A proline near the start of a helix stands out at this site on shikimate kinase from Effusibacillus. It lies among nonpolar side chains, with a group of arginines to one side and a glycine-rich loop nearby.

Target: MNIYLIGFMGTGKSTLGRVLSQRIGWPWIDTDQEIVKRQNRTIPEIFASEGEAYFRDRETELLKELALRKRILVTTGGGMVLRSENRELMRKSGIVISLTADRNVIRDRVARQGNRPLLAGDELEQRIDRLLKERAELYNEADIQIDTTSGDIDAAVRELLANPAFPLR

Starting design, a 65-residue minibinder: MEKPTEEQVRELEEKIKNMPDPEAYKAIKKFFAKYISDEEMLLVIASEFLAVFRKGKKPNLEYFS

This is the structural model for those sequences.
Amino acid sequence: MNIYLIGFMGTGKSTLGRVLSQRIGWPWIDTDQEIVKRQNRTIPEIFASEGEAYFRDRETELLKELALRKRILVTTGGGMVLRSENRELMRKSGIVISLTADRNVIRDRVARQGNRPLLAGDELEQRIDRLLKERAELYNEADIQIDTTSGDIDAAVRELLANPAFPLR
Amino acid sequence: MEKPTEEQVRELEEKIKNMPDPEAYKAIKKFFAKYISDEEMLLVIASEFLAVFRKGKKPNLEYFS
């Protein structure tokens, strides 16, 4: 079985994935990083040259491959949950962990990861609220939910490892 | 059309070449909104496209964390 991390941008999937991978000793794969590596193109380049449907197909294609493996930790791009096929692949091949954070924390993290002058304050907050509402039910399908609002990723990993639903100790 | 043409992308790049960053970001977002339905990805792509265009290639995979 595998472990899949899902969640909205700015919830700490990559950081938690790295720390958790080190803790449990499983190889860590980020699906967006893996697609970029295989395509030898940045995400914007892929969308500009090929379009959104092509990228979603690469996500599903990669997930089919990963689902045949065992004992890997996978962090997913935020859009991975949009296709029901992807949700079924993850459910059938492992444990799905959803990372959540308060919307103000997500907004601040997203603003820091981009060029700060580029992101509109009020408009960014409204977009994040809409996106979180649209995806809430998909994230709630996860087996385990972990709140990363505090920013203390080591504490979040300790909480996860103590969760009765988590398959490793 | 599910993707922009190479010419359309080059026209965008020429348009934003001397544009202040806040305006360039909005133009890029407006451009890609025609092709991208996932608004989370749109936010990432608009900022990463501009960063790559101004400063050279930099994968920014932290958006997916």
């Amino acid at each position: 079985m595998n472990i899949y991390l899902i969640g909205f941008m700015g919830t700490g999937k990559s950081t938690l994935g790295r720390v958790l991978s080190q803790r449990i000793g499983w190889p860590w794969i980020d699906t967006d990083q893996e697609i970029v590596k295989r395509q030898n193109r940045t995400i914007p380049e892929i969308f500009a040259s090929e379009g959104e449907a092509y990228f979603r197909d690469r996500e599903t294609e990669l997930l089919k491959e990963l689902a045949l493996r065992k004992r890997i930790l996978v962090t997913t791009g935020g859009g991975m949950v949009l296709r029901s096929e992807n949700r079924e692949l993850m459910r059938k091949s492992g444990i799905v962990i959803s990372l959540t954070a308060d919307r103000n924390v997500i907004r601040d993290r997203v603003a820091r990861q981009g060029n700060r002058p580029l992101l509109a304050g009020d408009e960014l907050e409204q977009r994040i609220d809409r996106l979180l509402k649209e995806r809430a039910e998909l994230y709630n399908e996860a087996d385990i939910q972990i709140d990363t609002t505090s920013g203390d990723i080591d504490a979040a990993v300790r909480e996860l490892l103590a969760n009765p639903a988590f398959p490793l100790r | 059309m599910e993707k922009p043409t190479e010419e359309q992308v080059r026209e965008l790049e020429e348009k934003i070449k001397n544009m202040p960053d806040p305006e360039a970001y909005k133009a890029i977002k407006k451009f890609f909104a025609k092709y991208i339905s996932d608004e989370e990805m749109l936010l990432v792509i608009a900022s990463e496209f501009l960063a790559v265009f101004r400063k050279g290639k930099k994968p920014n995979l932290e958006y997916f964390s």

Every structure and outcome here is a prediction, with no affinity measurement behind it. The binder's third helix initially lay across that proline, P44, and the target's F47 and M9, while binder residues D38, E39 and E40 paired with target arginines. Each trial mutated the parent, meaning the best design up to that point.

Trial 1 combined D38F and F64Y, and computed binding went down. In the loop before the third helix, the binder's D38 had formed salt bridges with the target's R56 and R135, while F64, in the tail, only grazed the target's K13 and D32. The variant had no reliable pose. Phenylalanine cannot form salt bridges, a plausible cost, but the two mutations were not separated.

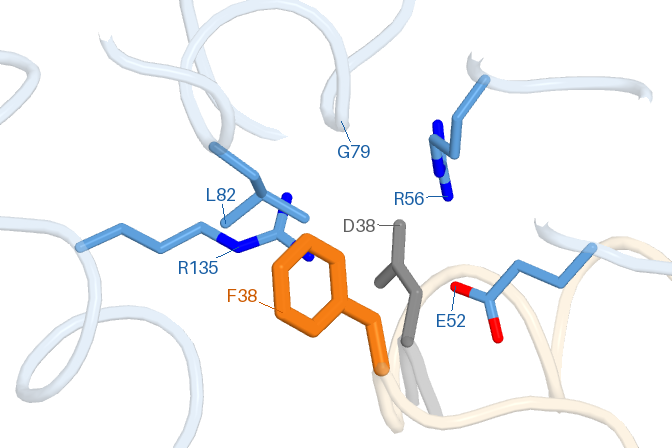
D38F laid onto the parent's pose near target E52, R56, L82 and R135, with the old side chain gray, the new one orange and target residues blue. Each close-up shows one of several predicted models, with close polar atoms joined by dashes; a bond that most other predictions lack is treated as absent in the text.

In trial 2, F64K left predicted binding about the same. The lysine rested against the target's D32, which the phenylalanine had only brushed, but the opposite charges formed no salt bridge. The parent was retained.

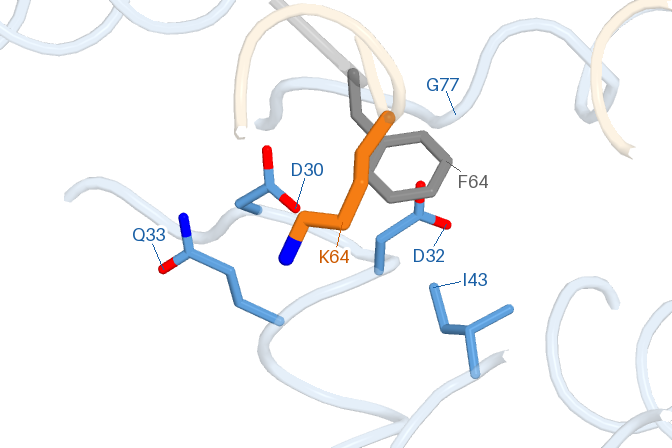
F64K beside target D30, D32, Q33 and I43.

Trial 3, I45V with F64Y, outperformed the parent in silico. On the third helix, the smaller valine kept isoleucine's contacts with the target's P44 and F47 and gave up the one with I43. The tyrosine still skimmed the target's K13 and D32 and now also reached I43, G77, G78 and R116, all lightly. A better helix fit or the added hydroxyl could have helped, but neither can be credited alone. Both mutations were carried forward.

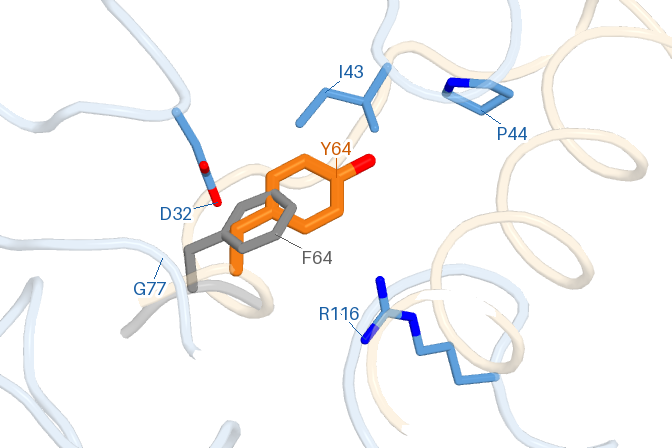
F64Y among target D32, I43, G77 and R116.

Y64F and S65Q came together in trial 4, and predicted binding was much weaker. The binder's terminal S65 had lain against the target's K13 and S14 and hydrogen-bonded to S14 and D30. No dependable pose remained. Glutamine may be too long for a serine's close hydrogen bonds, though removing the hydroxyl at binder position 64 could also have mattered.

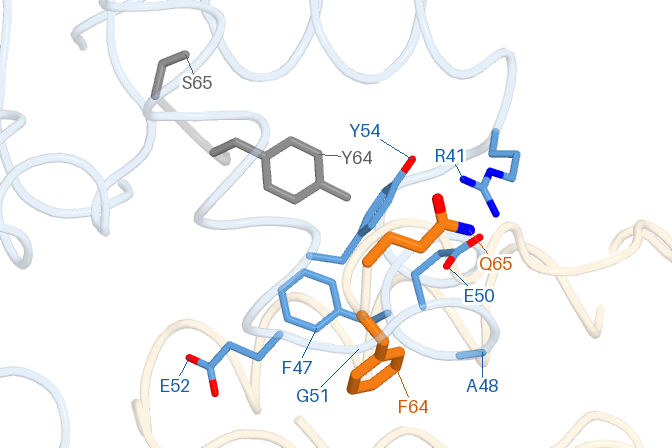
S65Q and Y64F laid onto the parent's pose, with target F47, A48, E50 and E52 drawn.

With E40S in trial 5, computed binding dropped. Near the start of the third helix, E40 had leaned on the target's F8 and M9, hydrogen-bonded to the M9 backbone and formed a salt bridge with R135. The variant could not be placed with confidence. Serine probably lacked both the reach and the charge to serve these partners.

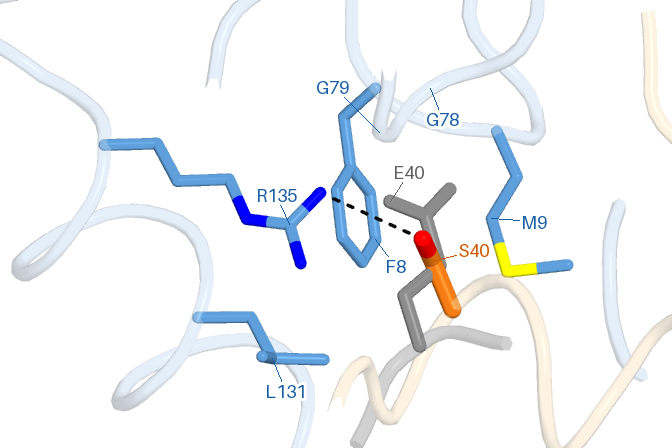
E40S near target F8, M9, L131 and R135.

Trial 6 introduced V52M, and predicted binding was stronger. Late in the third helix, the valine had scarcely reached the target's T42, whereas methionine lay against T42, P44 and E45. Its longer, flexible side chain apparently covered surface around the proline that valine left open. This variant became the parent.

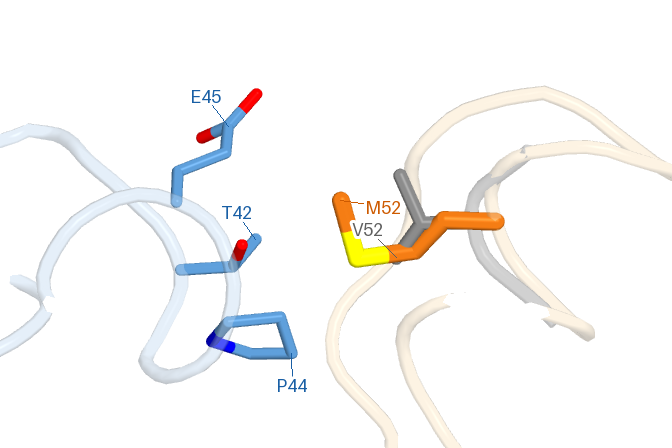
V52M next to target T42, P44 and E45.

E48M, in trial 7, underperformed by a wide margin in silico. The binder's E48, one helical turn before M52, had rested on the target's P44, and the variant gave no trustworthy pose. That contact does not explain the result, since methionine would ordinarily suit a proline ring.

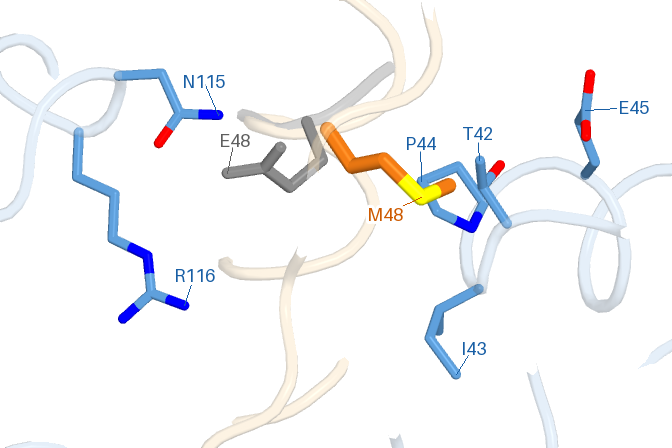
E48M laid onto the parent's pose near target I43, P44, N115 and R116.

Trial 8 paired E2L with E40R, and computed binding fell sharply. The binder's E2, in the opening loop, had made only glancing contact with the target's G51, while E40 held the M9 backbone and R135. No convincing pose was found. Arginine at position 40 would face a like charge, making it the likelier culprit, although E2L was not tested separately.

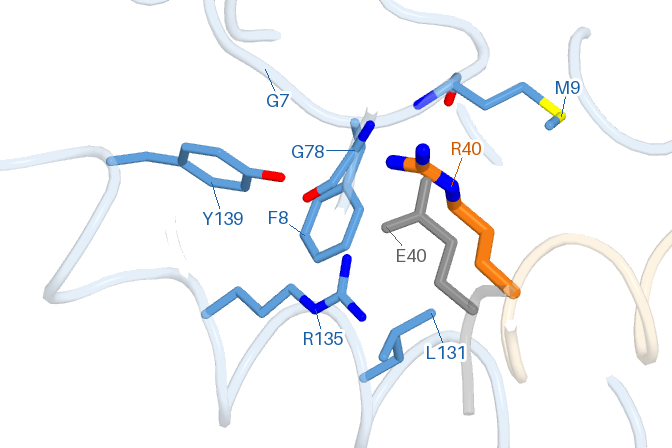
E40R near target F8, M9, R135 and Y139.

K3H in trial 9 made no real difference to predicted binding. In the binder's opening loop, histidine kept lysine's hydrogen bond to the backbone of the target's S49 and its contact with E50, and also settled against S49. Elsewhere, the binder's A51 lost contact with the target's N115. The parent stayed.

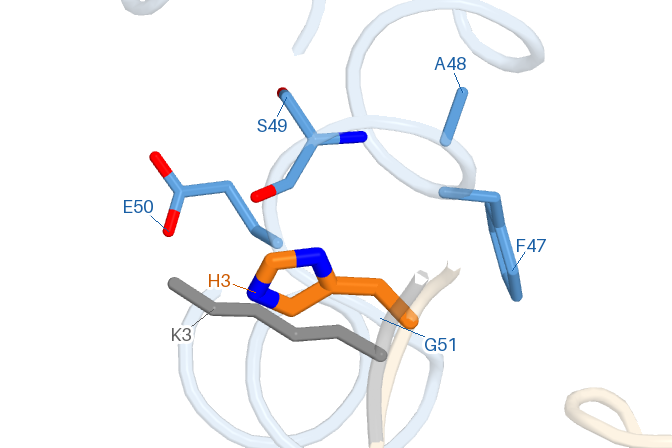
K3H beside target A48, S49 and E50.

Trial 10, M52Q with N60D, performed on a par with the parent in silico and was not kept. Glutamine exchanged methionine's packing for a hydrogen bond to the target's T42. In the tail, N60 had skirted the target's Q113, G114 and N115, whereas aspartate found no steady partner. The binder's Y63 gained contact with target V36, while its L43 and A51 lost target L119 and N115, respectively. Position 52 may accept a long polar side chain too, unless the two mutations offset each other.

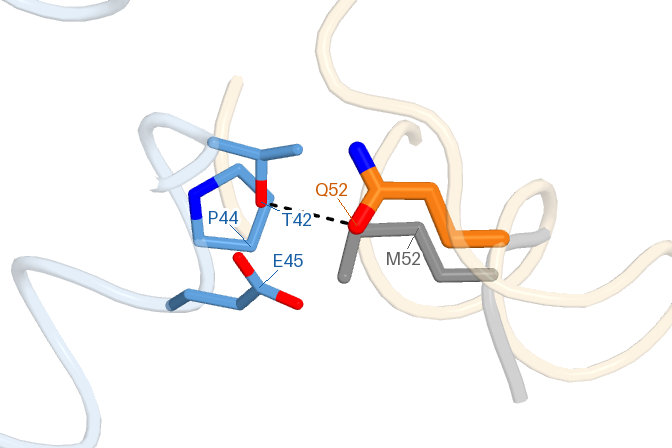
M52Q next to target T42, P44 and E45.

Predicted binding was far weaker in trial 11, which made Y35K and V45M. The binder's Y35, on the second helix, had hardly touched the target's E52, while V45 sat on P44 and F47. The variant's placement was unreliable. Methionine may have crowded a spot that had accommodated valine and isoleucine, or losing the tyrosine may have disturbed the binder's fold.

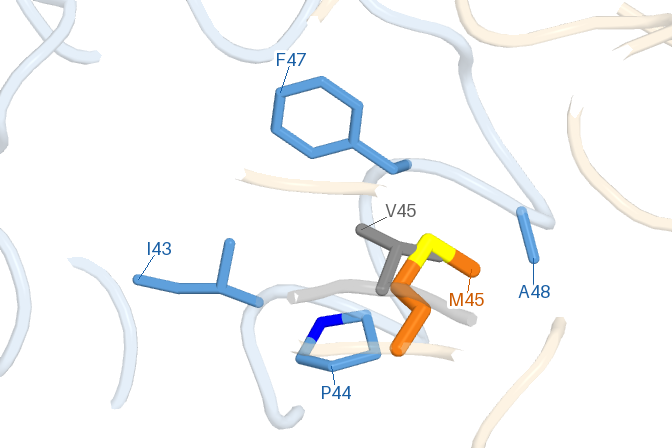
V45M near target I43, P44, F47 and A48.

Trial 12 made the conservative mutation D38E, and computed binding went down steeply. The aspartate had bridged the target's R56 and R135, touched L82 and hydrogen-bonded through its backbone to E52, despite their like charges. Glutamate yielded no reliable pose. Because the charge was preserved, the extra methylene probably mattered, perhaps by pushing the carboxylate out of position between the arginines.

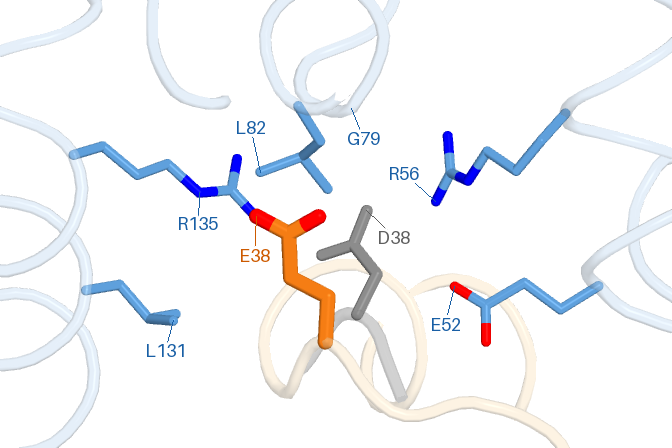
D38E laid onto the parent's pose among target E52, R56, L82 and R135.

A51R strongly underperformed in silico in trial 13. The small alanine on the third helix had sat against the target's N115, and with arginine the binder had no well-defined position. The contact itself had been lost in trials 9 and 10 without harm, so added bulk or positive charge is the more likely cause.

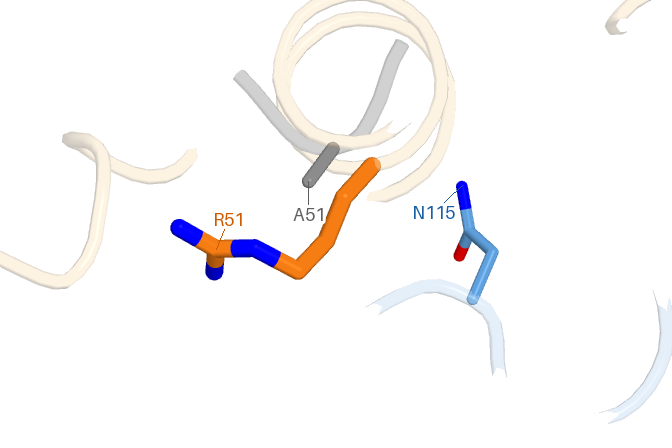
A51R beside target N115.

In trial 14, S37N and M41W made predicted binding much weaker. The binder's loop residue S37 had hydrogen-bonded to the target's E52 through both backbone and side chain, and M41, on the third helix, had nestled against I43, F47 and F55. No credible pose emerged. A rigid tryptophan could have overfilled that nonpolar patch, or asparagine could have upset the hydrogen bonds.

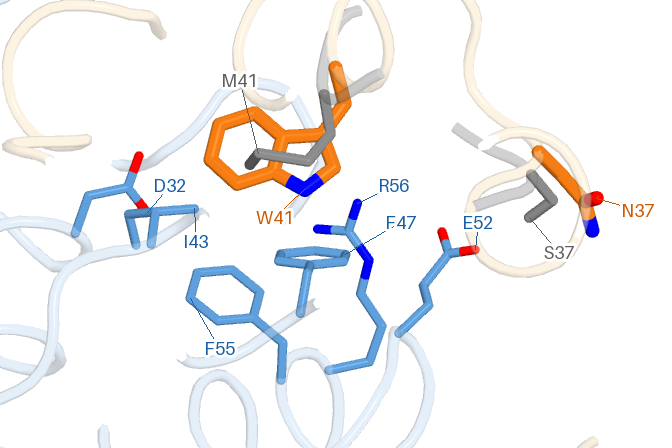
M41W and S37N laid onto the parent's pose near target I43, F47, E52 and F55.

Trial 15 combined K3H with K58P, and computed binding went up. Histidine made the same contacts as in trial 9. In the tail, K58 had no steady partner, and proline just grazed the target's T42, while the binder's P59 lost T42 and its A51 lost N115. Since K3H alone had been neutral on this parent, the gain points to K58P, alone or with the histidine. The contacts hardly explain it, though proline may have stiffened the tail. Both mutations were carried forward.

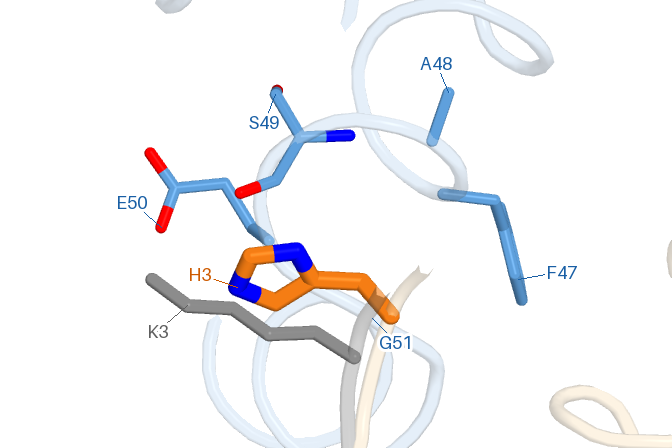
K3H beside target F47, A48, S49 and E50.

Trial 16 made E48M on this new parent, and the variant far outperformed it in silico. Methionine lay on the target's P44 as glutamate had, without bringing a charge to the nonpolar ring. New contacts appeared along the tail, where binder L61 met target I43, binder E62 formed a salt bridge with target R18, and binder Y63 met target Q113. The parent in trial 7 had lacked only K3H and K58P, so the benefit seems to depend on that background, possibly through the tail's shape. E48M was kept.

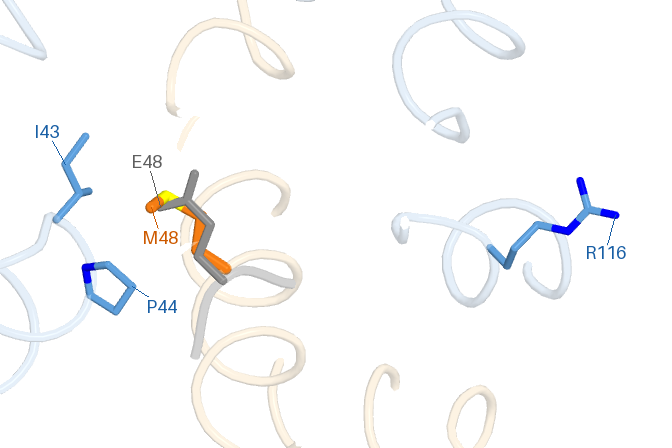
E48M near target I43, P44 and R116.

Predicted binding held steady with P22E in trial 17. On the second helix, the proline had brushed the target's P117, and glutamate brushed L119 instead. This position seemed peripheral, and the parent was unchanged.

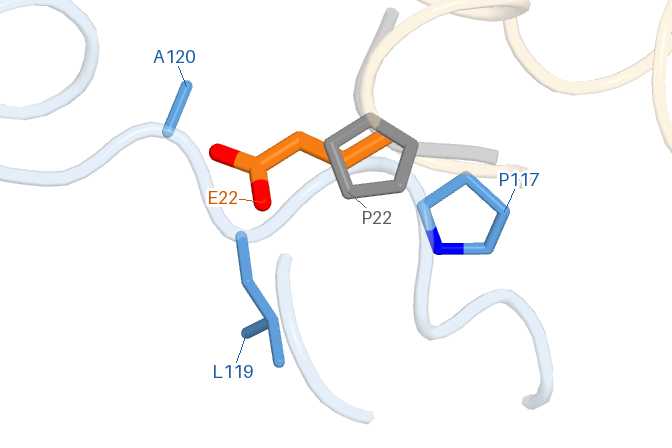
P22E near target P117, L119 and A120.

E40D and S65L, in trial 18, sent computed binding far down. E40 had held the target's M9 backbone and R135, while S65 hydrogen-bonded to G10, G12 and S14 and lay against K13. The variant had no dependable pose. Aspartate may fall short of glutamate's partners, and leucine brings bulk without a hydroxyl to the glycine-rich loop, so either could be responsible.

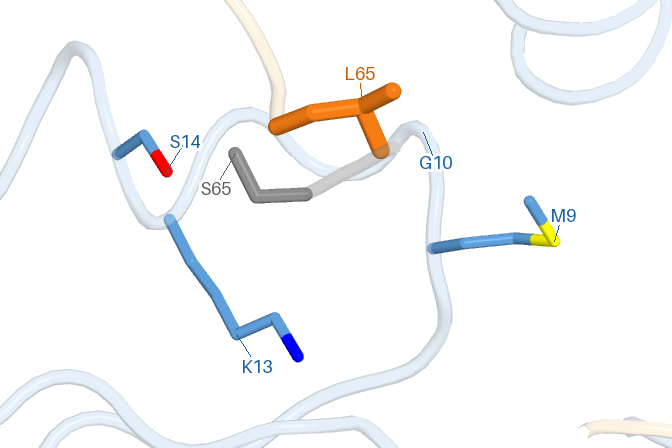
S65L near target M9, G10, K13 and S14.

The best design overall came from trial 16 and carried K3H, I45V, E48M, V52M, K58P and F64Y. Its interface was confidently modelled, and its predicted binding was far stronger than the starting design's.

Final design: MEHPTEEQVRELEEKIKNMPDPEAYKAIKKFFAKYISDEEMLLVVASMFLAMFRKGKPPNLEYYS

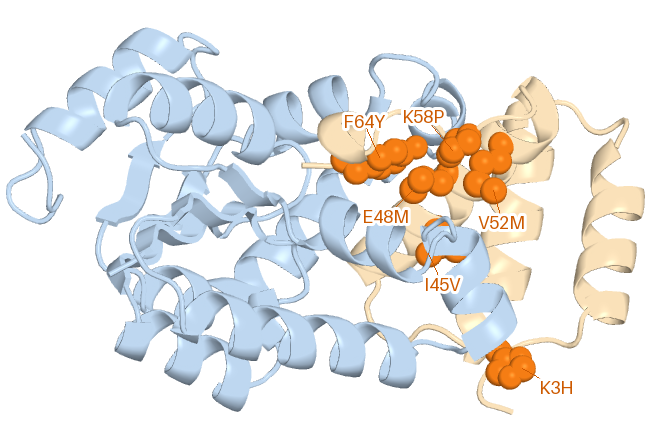
The final complex, with the target pale blue, the binder pale orange and the side chains that differ from the start shown as orange spheres.

For this target, the predictions favor acidic side chains of particular lengths at the arginines: aspartate at binder position 38 for target R56 and R135, and glutamate at 40 for R135 and the M9 backbone. The binder's E39 also paired with target R127 and R130, but was never varied. Around the target's P44, F47 and F55, they favor a nonpolar helix face with methionine at 41, valine at 45 and methionines at 48 and 52, though M48 helped only once H3 and P58 were present. They also favor keeping the tail's Y64 near target N115 and a small, polar S65 at the glycine-rich loop.

The changes to avoid on this evidence are lengthening D38, removing the acid at 40 and placing arginine at 51. Shortening E40, altering S37 or adding bulk at 41, 45 or 65 also looks risky, although each was tried only alongside another mutation. Binder positions 3 and 22 appeared more forgiving.